User: My target is a MIP18 family-like domain-containing protein from Actinomycetes: MTENNPTDNVQRQRPENQTPEREALAFDVLEYMHDVIDPELGINVVDLGLVYDVWVEDRDGEDVAVINMTLTSPACPLTDVIEDQTQAALVGNGIVDKMDLEWVWLPPWGHHMITEDGREQLRALGFAV

The starting design is a 63-residue minibinder: PSEMERWLEENGEEYFEYNEELLAQLFGKSIEEYLERMERTPGAEEDARIMRRYYEEWKRRRQ

Computed backbone of the complex, before any changes:
């Protein structure tokens, strides 16, 4: 039986009218996402512009972090590594009870999404960004 | 037109020009490989098909 479930092959959207507590927790989640490292570059996923949105939902009395995140690499193992790191950074540190990482593709990832801190790190590695 | 199609109409040429080199530099990969990953991803198939159409047209124009 399928209810009106927005996760059935549809990119979920941030809910409207989040409480100040949910917004503060989402900010904490985003800060802890800096602990999640792209294994190919050694730079955190936030500075690479891979985290498109973050919010927190209440699901059956539990805090669930929802992360809309994109991919830059065709390699399948990167998703498993990033998911494991995200689980550790958020659930393992007790920030939320569960996480729900949603892989998204719009907009396509590109150069304009990299933060200035990310660009500085890439330049230090010798990349022309 | 879909949201992906609208985005590519507005941004696609610049996107392909800059990001073909960026993906190669950072990952040793191309937009072709990026598209192949999208095509394997459940829920991204239609967007991948659209993006591939624009990418192939962009490549053709640059020959």

How does it sit on the target?

Reply: The binder's first helix runs along target residues Leu106 to His111 and reaches Phe127, Glu40 and Thr72. Its second and third helices meet the target's Pro74, Trp105 and Pro108. All structures and binding outcomes here are computed, not measured. Each design is compared with the parent, meaning the best design so far.

User: If Leu26Lys were the only difference from the parent, would binding remain the same?

Reply: No, it is predicted to decrease. Binder Leu26 rests against target Phe127, and with lysine no reliable binding mode emerges. A charged side chain probably suits that hydrophobic ring poorly.

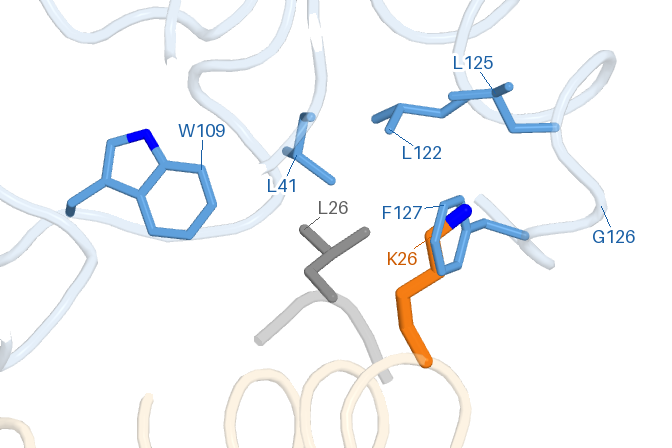
Leu26Lys overlaid on the parent's pose near target Leu41, Trp109 and Phe127, with the old side chain gray, the new one orange and target residues blue. These views use one predicted model apiece and draw its polar contacts as dashes; the text counts only contacts that most of the models share.

User: Is the Met4Glu/Gln25Asp/Met38Ile design a tighter or looser binder than the parent?

Reply: Looser, by prediction. In the parent, Met4 touches target Leu106 and Pro108, Gln25 meets target Phe127 and Ala128, and Met38 touches target Trp105. The new design cannot be placed confidently. Acids beside nonpolar surfaces may be costly, but no single substitution can be blamed.

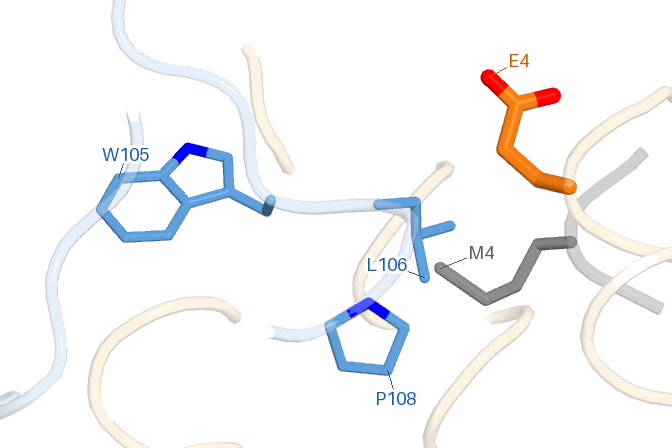
Met4Glu beside target Trp105, Leu106 and Pro108.

User: Can you tell me whether Arg37Met damages the interface?

Reply: Predicted binding holds, and the parent stays. Arg37, on the binder's second helix, hydrogen-bonds to the target's Pro74 backbone and touches Pro74 and Trp105. Methionine lies against target Thr72 and Pro74, so new packing may offset the lost contacts.

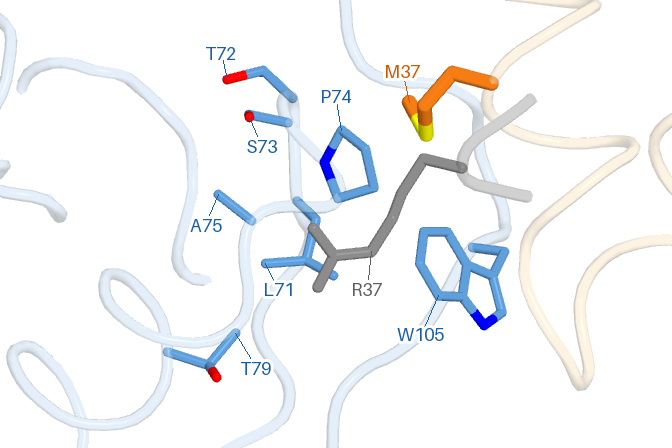
Arg37Met near target Thr72, Pro74 and Trp105.

User: Good or bad for binding: Arg40Val?

Reply: Neither, in the model, so it is not kept. Neither side chain makes steady contact with the target, which may explain the tolerance, although binder Arg37 loses its hydrogen bond and its contact with target Trp105.

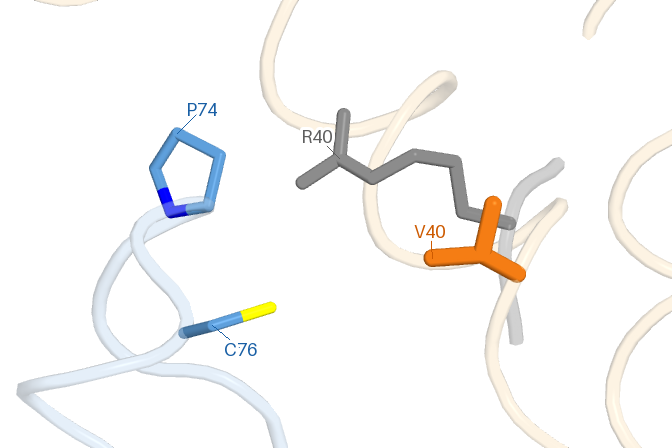
Arg40Val with target Pro74 and Cys76.

User: If Ala44Met went into the binder, would the complex be more or less stable?

Reply: Less stable, as modelled. Ala44, on the binder's third helix, sits against target Trp105, and methionine yields no convincing complex. There may be too little room for a long side chain.

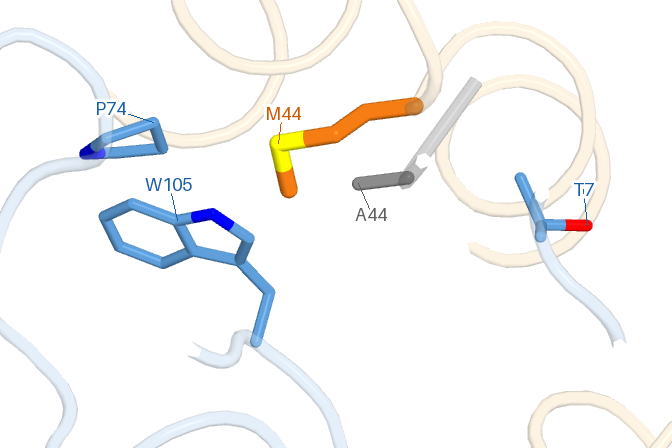
Ala44Met near target Pro74 and Trp105.

User: With Asn19Trp as the only change, would binding stay the same?

Reply: No, it is expected to fall. Binder Asn19 touches target Gly110 and hydrogen-bonds to both the backbone and side chain of His111. The tryptophan design finds no dependable placement, plausibly because a bulky ring cannot reproduce the small amide's bonds.

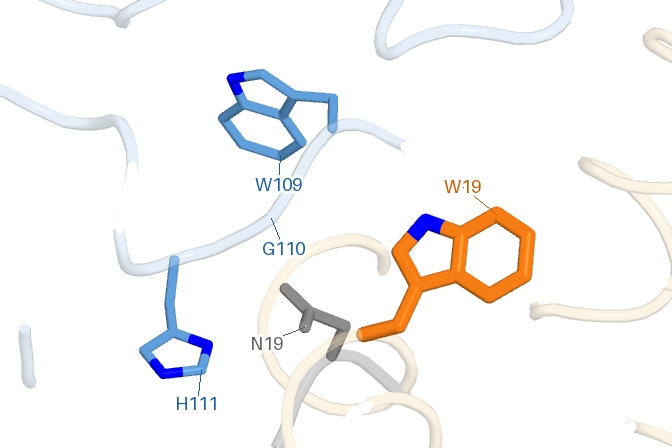
Asn19Trp overlaid on the parent's pose beside target Trp109, Gly110 and His111.

User: Does Trp7Ile/Leu22Val/Met38Phe bind more tightly or more loosely than the parent?

Reply: More loosely, the prediction says. The parent's Trp7 covers target Pro107 and Pro108, its Leu22 meets target Trp109 and His111, and its Met38 meets target Trp105. The new arrangement is uncertain. Smaller residues at binder positions 7 and 22 could leave gaps, but this design cannot separate the effects.

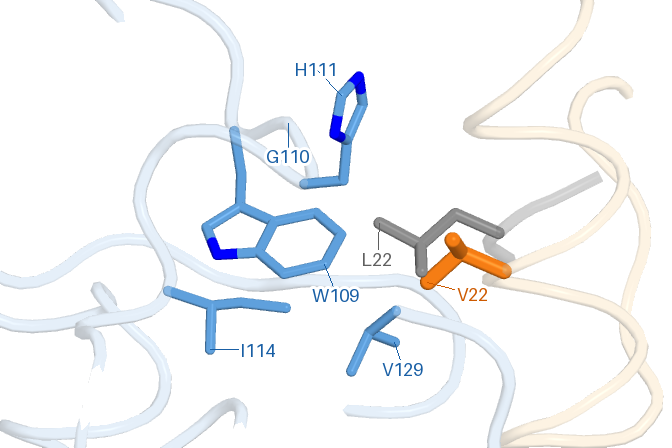
Leu22Val near target Trp109, His111 and Ile114.

User: Does Phe27Tyr damage the interface?

Reply: No, it is predicted to benefit binding, and this design becomes the parent. Phe27, ending the binder's first helix, contacts target Glu40, Leu41, Thr72 and Trp109. Tyrosine keeps those contacts and adds hydrogen bonds to target Asp38 and Thr72. Its hydroxyl appears to satisfy polar groups that phenylalanine cannot.

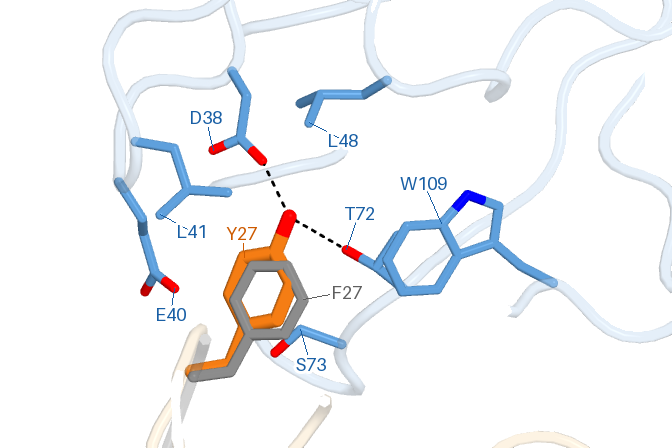
Phe27Tyr among target Asp38, Glu40, Leu41, Thr72 and Trp109.

User: Is Leu23Val good or bad for binding?

Reply: Bad, by prediction. Binder Leu23 leans on target Trp109, and valine leaves the binding mode unresolved. Being shorter and less favorable in a helix, valine may fail to support that packing.

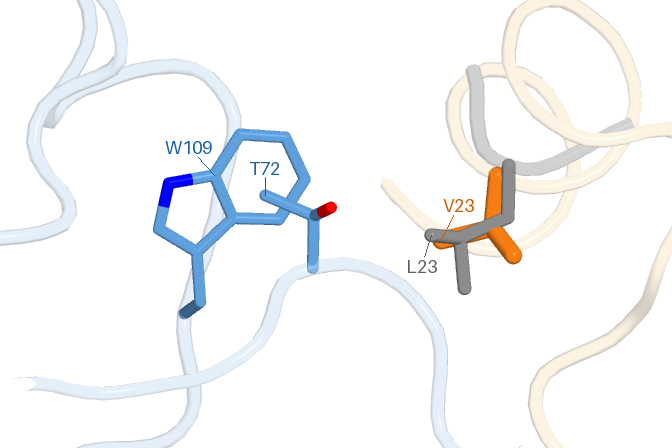
Leu23Val with target Thr72 and Trp109.

User: Would Asn19Asp make the complex more or less stable?

Reply: Less stable, as computed. Aspartate keeps the contact with target Gly110 and the hydrogen bonds to His111, while binder Tyr15 stops packing against target Trp109. The local contacts hardly explain the decline, though partly burying a charge may contribute.

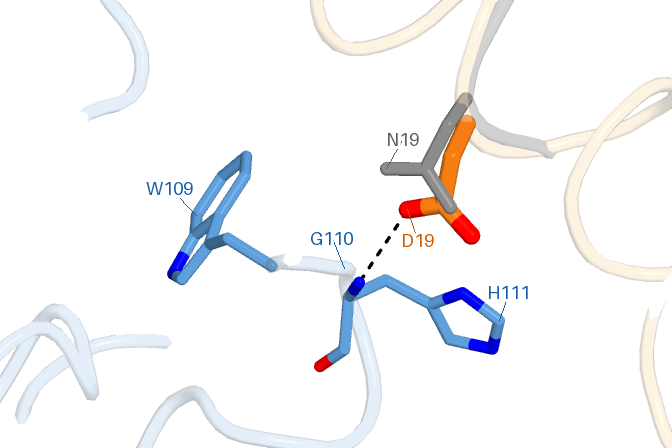
Asn19Asp beside target Trp109, Gly110 and His111.

User: If Met38Phe came alone, would binding be unchanged?

Reply: No, modelled binding decreases. Binder Met38 lies against target Trp105, and phenylalanine gives no trustworthy fit. A flexible chain may settle there more easily than a rigid ring, so this substitution could also have hurt the earlier combination containing it.

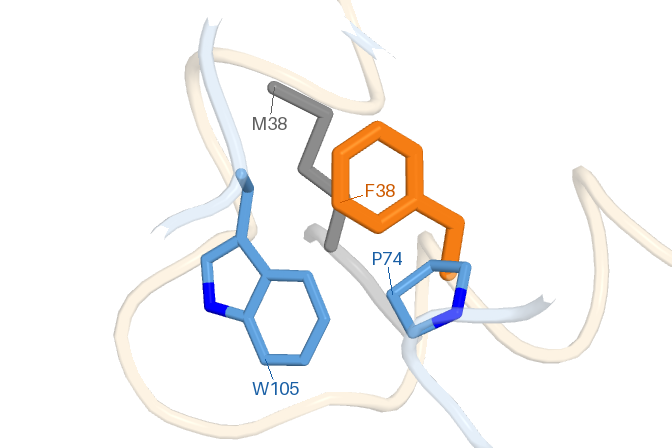
Met38Phe near target Pro74 and Trp105.

User: Relative to the parent, is Met4Trp/Tyr18Gln/Arg37Ile tighter or looser?

Reply: Looser, in the prediction. The parent's Met4 touches target Leu106 and Pro108, its Tyr18 target His111, and its Arg37 target Pro74 and Trp105. Without a reliable structure for the new complex, added bulk, the missing tyrosine ring and the loss of arginine's hydrogen bond all remain possible causes.

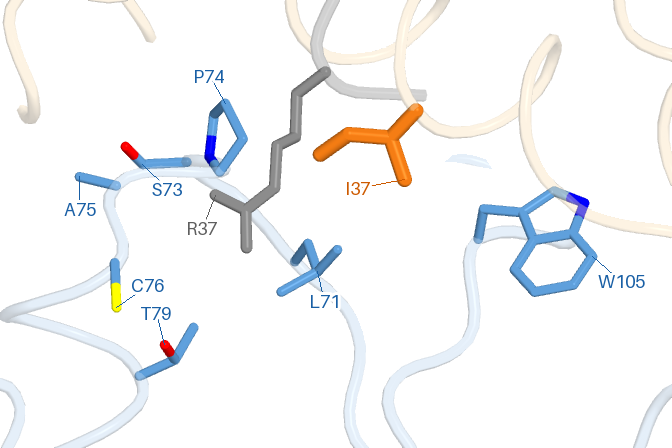
Arg37Ile near target Ser73, Pro74 and Trp105.

User: Would Tyr15Trp/Lys29Ile/Asp47Asn harm the interface?

Reply: No, predicted binding improves greatly, and all three join Tyr27 in the new parent. Like tyrosine, binder Trp15 covers target Pro108 and hydrogen-bonds to the Trp109 backbone, though it no longer packs against Trp109. In the binder's loop, Ile29 trades lysine's contact with target Pro74 for a graze of Ser73. Binder Asn47 brushes target Trp105 and Leu106, where aspartate had no steady contact.

Elsewhere, binder Tyr34 gains target Ser73 and Pro74, and binder Arg37 hydrogen-bonds to that serine, while some first-helix contacts fade. The gain may reflect this resettling, and no one substitution can take the credit.

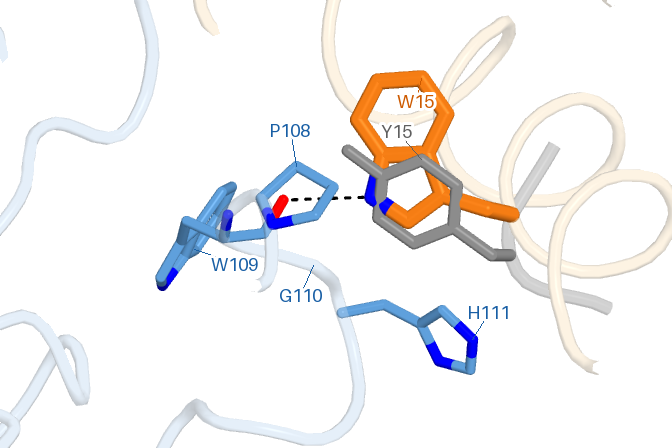
Tyr15Trp beside target Pro108 and Trp109.

User: Good or bad for binding: Gln25Glu?

Reply: Bad, with a large predicted loss. Binder Gln25 lies against target Phe127 and Ala128 and hydrogen-bonds to the Ala128 backbone. Glutamate retains only the Phe127 contact. It is similar in size but charged and unable to donate a hydrogen bond, which suggests the neutral amide matters.

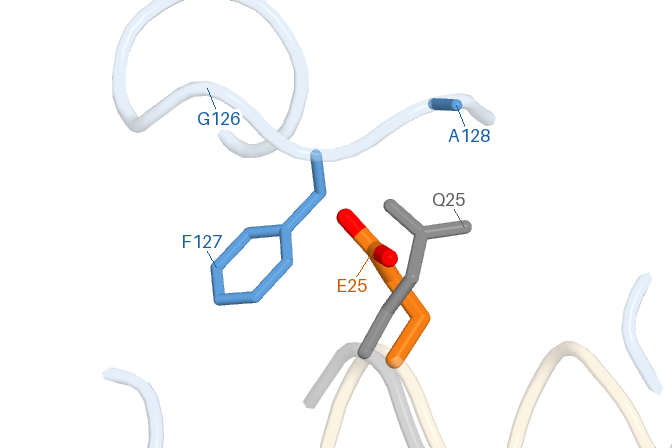
Gln25Glu beside target Gly126, Phe127 and Ala128.

User: If Asn19Asp went into the current parent, would the complex be more or less stable?

Reply: Far less stable, by prediction. Here binder Asn19 only grazes target Trp109 to His111, whereas aspartate touches Gly110 and hydrogen-bonds to His111. However, binder Leu26 loses target Leu41, and binder Tyr27 and Tyr34 lose target Ser73. Those shifts, or the charge itself, may outweigh the added bonds.

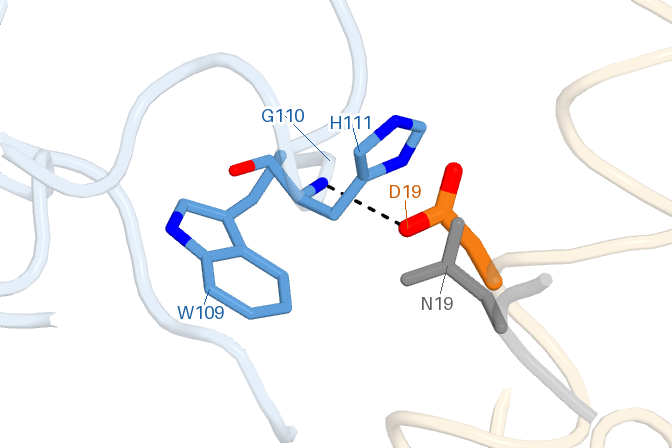
Asn19Asp with target Trp109, Gly110 and His111.

User: Would binding remain the same with Ile29Thr alone?

Reply: No, it is expected to drop sharply. Isoleucine's faint touch on target Ser73 disappears, and binder Tyr27 leaves that serine and switches its hydrogen bond from target Thr72 to Asp38. So small a direct contact explains little, but the loop residue may help position its neighbors.

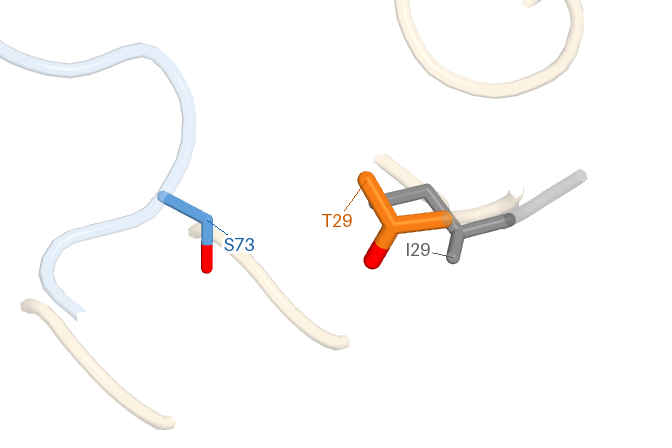
Ile29Thr near target Ser73.

User: Is the Tyr27His design tighter or looser than the parent?

Reply: Tighter, as modelled, and it becomes the parent. Binder Tyr27 contacts target Glu40, Leu41, Thr72 and Ser73, hydrogen-bonding to Thr72. Histidine keeps that bond and the Ser73 contact, sheds the other packing, and adds a hydrogen bond to Glu40. Polar pairing seems to matter more here than ring size.

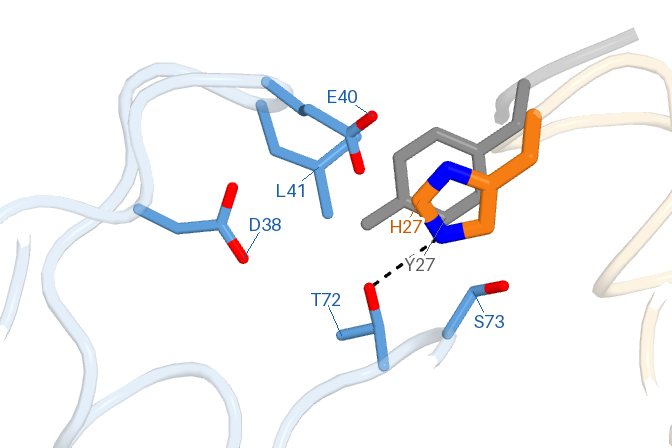
Tyr27His among target Glu40, Leu41, Thr72 and Ser73.

User: Can you tell me whether Glu14Phe/Trp15Gln/Ala44Gly damages the interface?

Reply: Yes, predicted binding suffers greatly, so the parent stays. Binder position 14 merely swaps a glancing contact with target His111 for one with His112. Binder Gln15 keeps the bond to the target's Trp109 backbone but loses Pro108, and binder Gly44 loses target Trp105. Reduced nonpolar packing is a plausible cause, though the substitutions are not isolated.

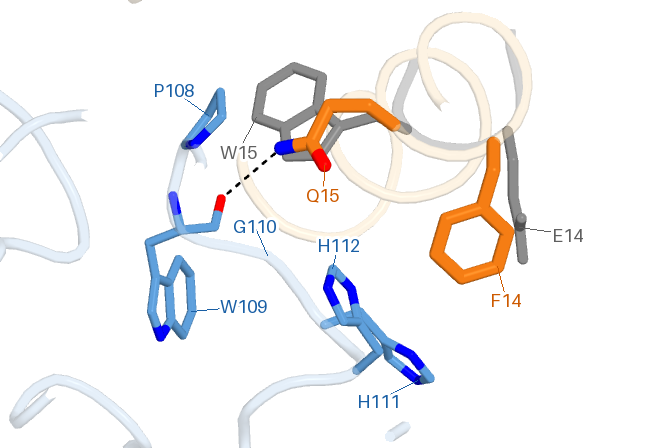
Trp15Gln and Glu14Phe near target Pro108, Trp109, His111 and His112.

User: Which design is best overall?

Reply: The one carrying Tyr15Trp/Phe27His/Lys29Ile/Asp47Asn, which has a confidently modelled interface and is predicted to bind far better than the start.

Its sequence is: PSEMERWLEENGEEWFEYNEELLAQLHGISIEEYLERMERTPGAEENARIMRRYYEEWKRRRQ

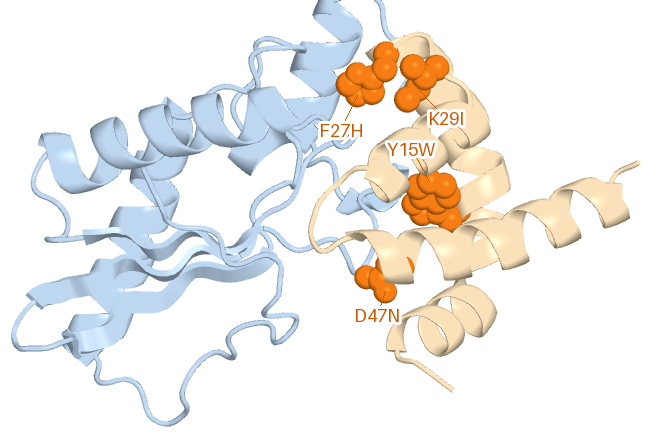
The whole final complex, with the target pale blue, the binder pale orange and side chains that differ from the start as orange spheres.

User: What does this target want from a binder?

Reply: The predictions favor nonpolar cover over the target's Trp105 to Trp109 stretch and Phe127, supplied by binder Met4, Trp7, Trp15, Leu22, Leu26, Ala44 and Met51. Single substitutions support keeping leucine at binder positions 23 and 26, isoleucine at 29, flexible methionine at 38 and small alanine at 44. An aromatic ring at 15 and asparagine at 47 are supported only in combination with other changes.

At polar sites, they favor neutral hydrogen-bonding groups: binder Asn19 facing target His111, binder Gln25 facing the target's Ala128 backbone, and a polar ring at binder position 27, preferably histidine, facing target Glu40 and Thr72.

In the binder, they disfavor acids at 19 and 25, lysine at 26, valine at 23, threonine at 29, and extra bulk at 19, 38 or 44. Methionine at 37 and valine at 40 are each tolerated in the starting design, without predicted gain.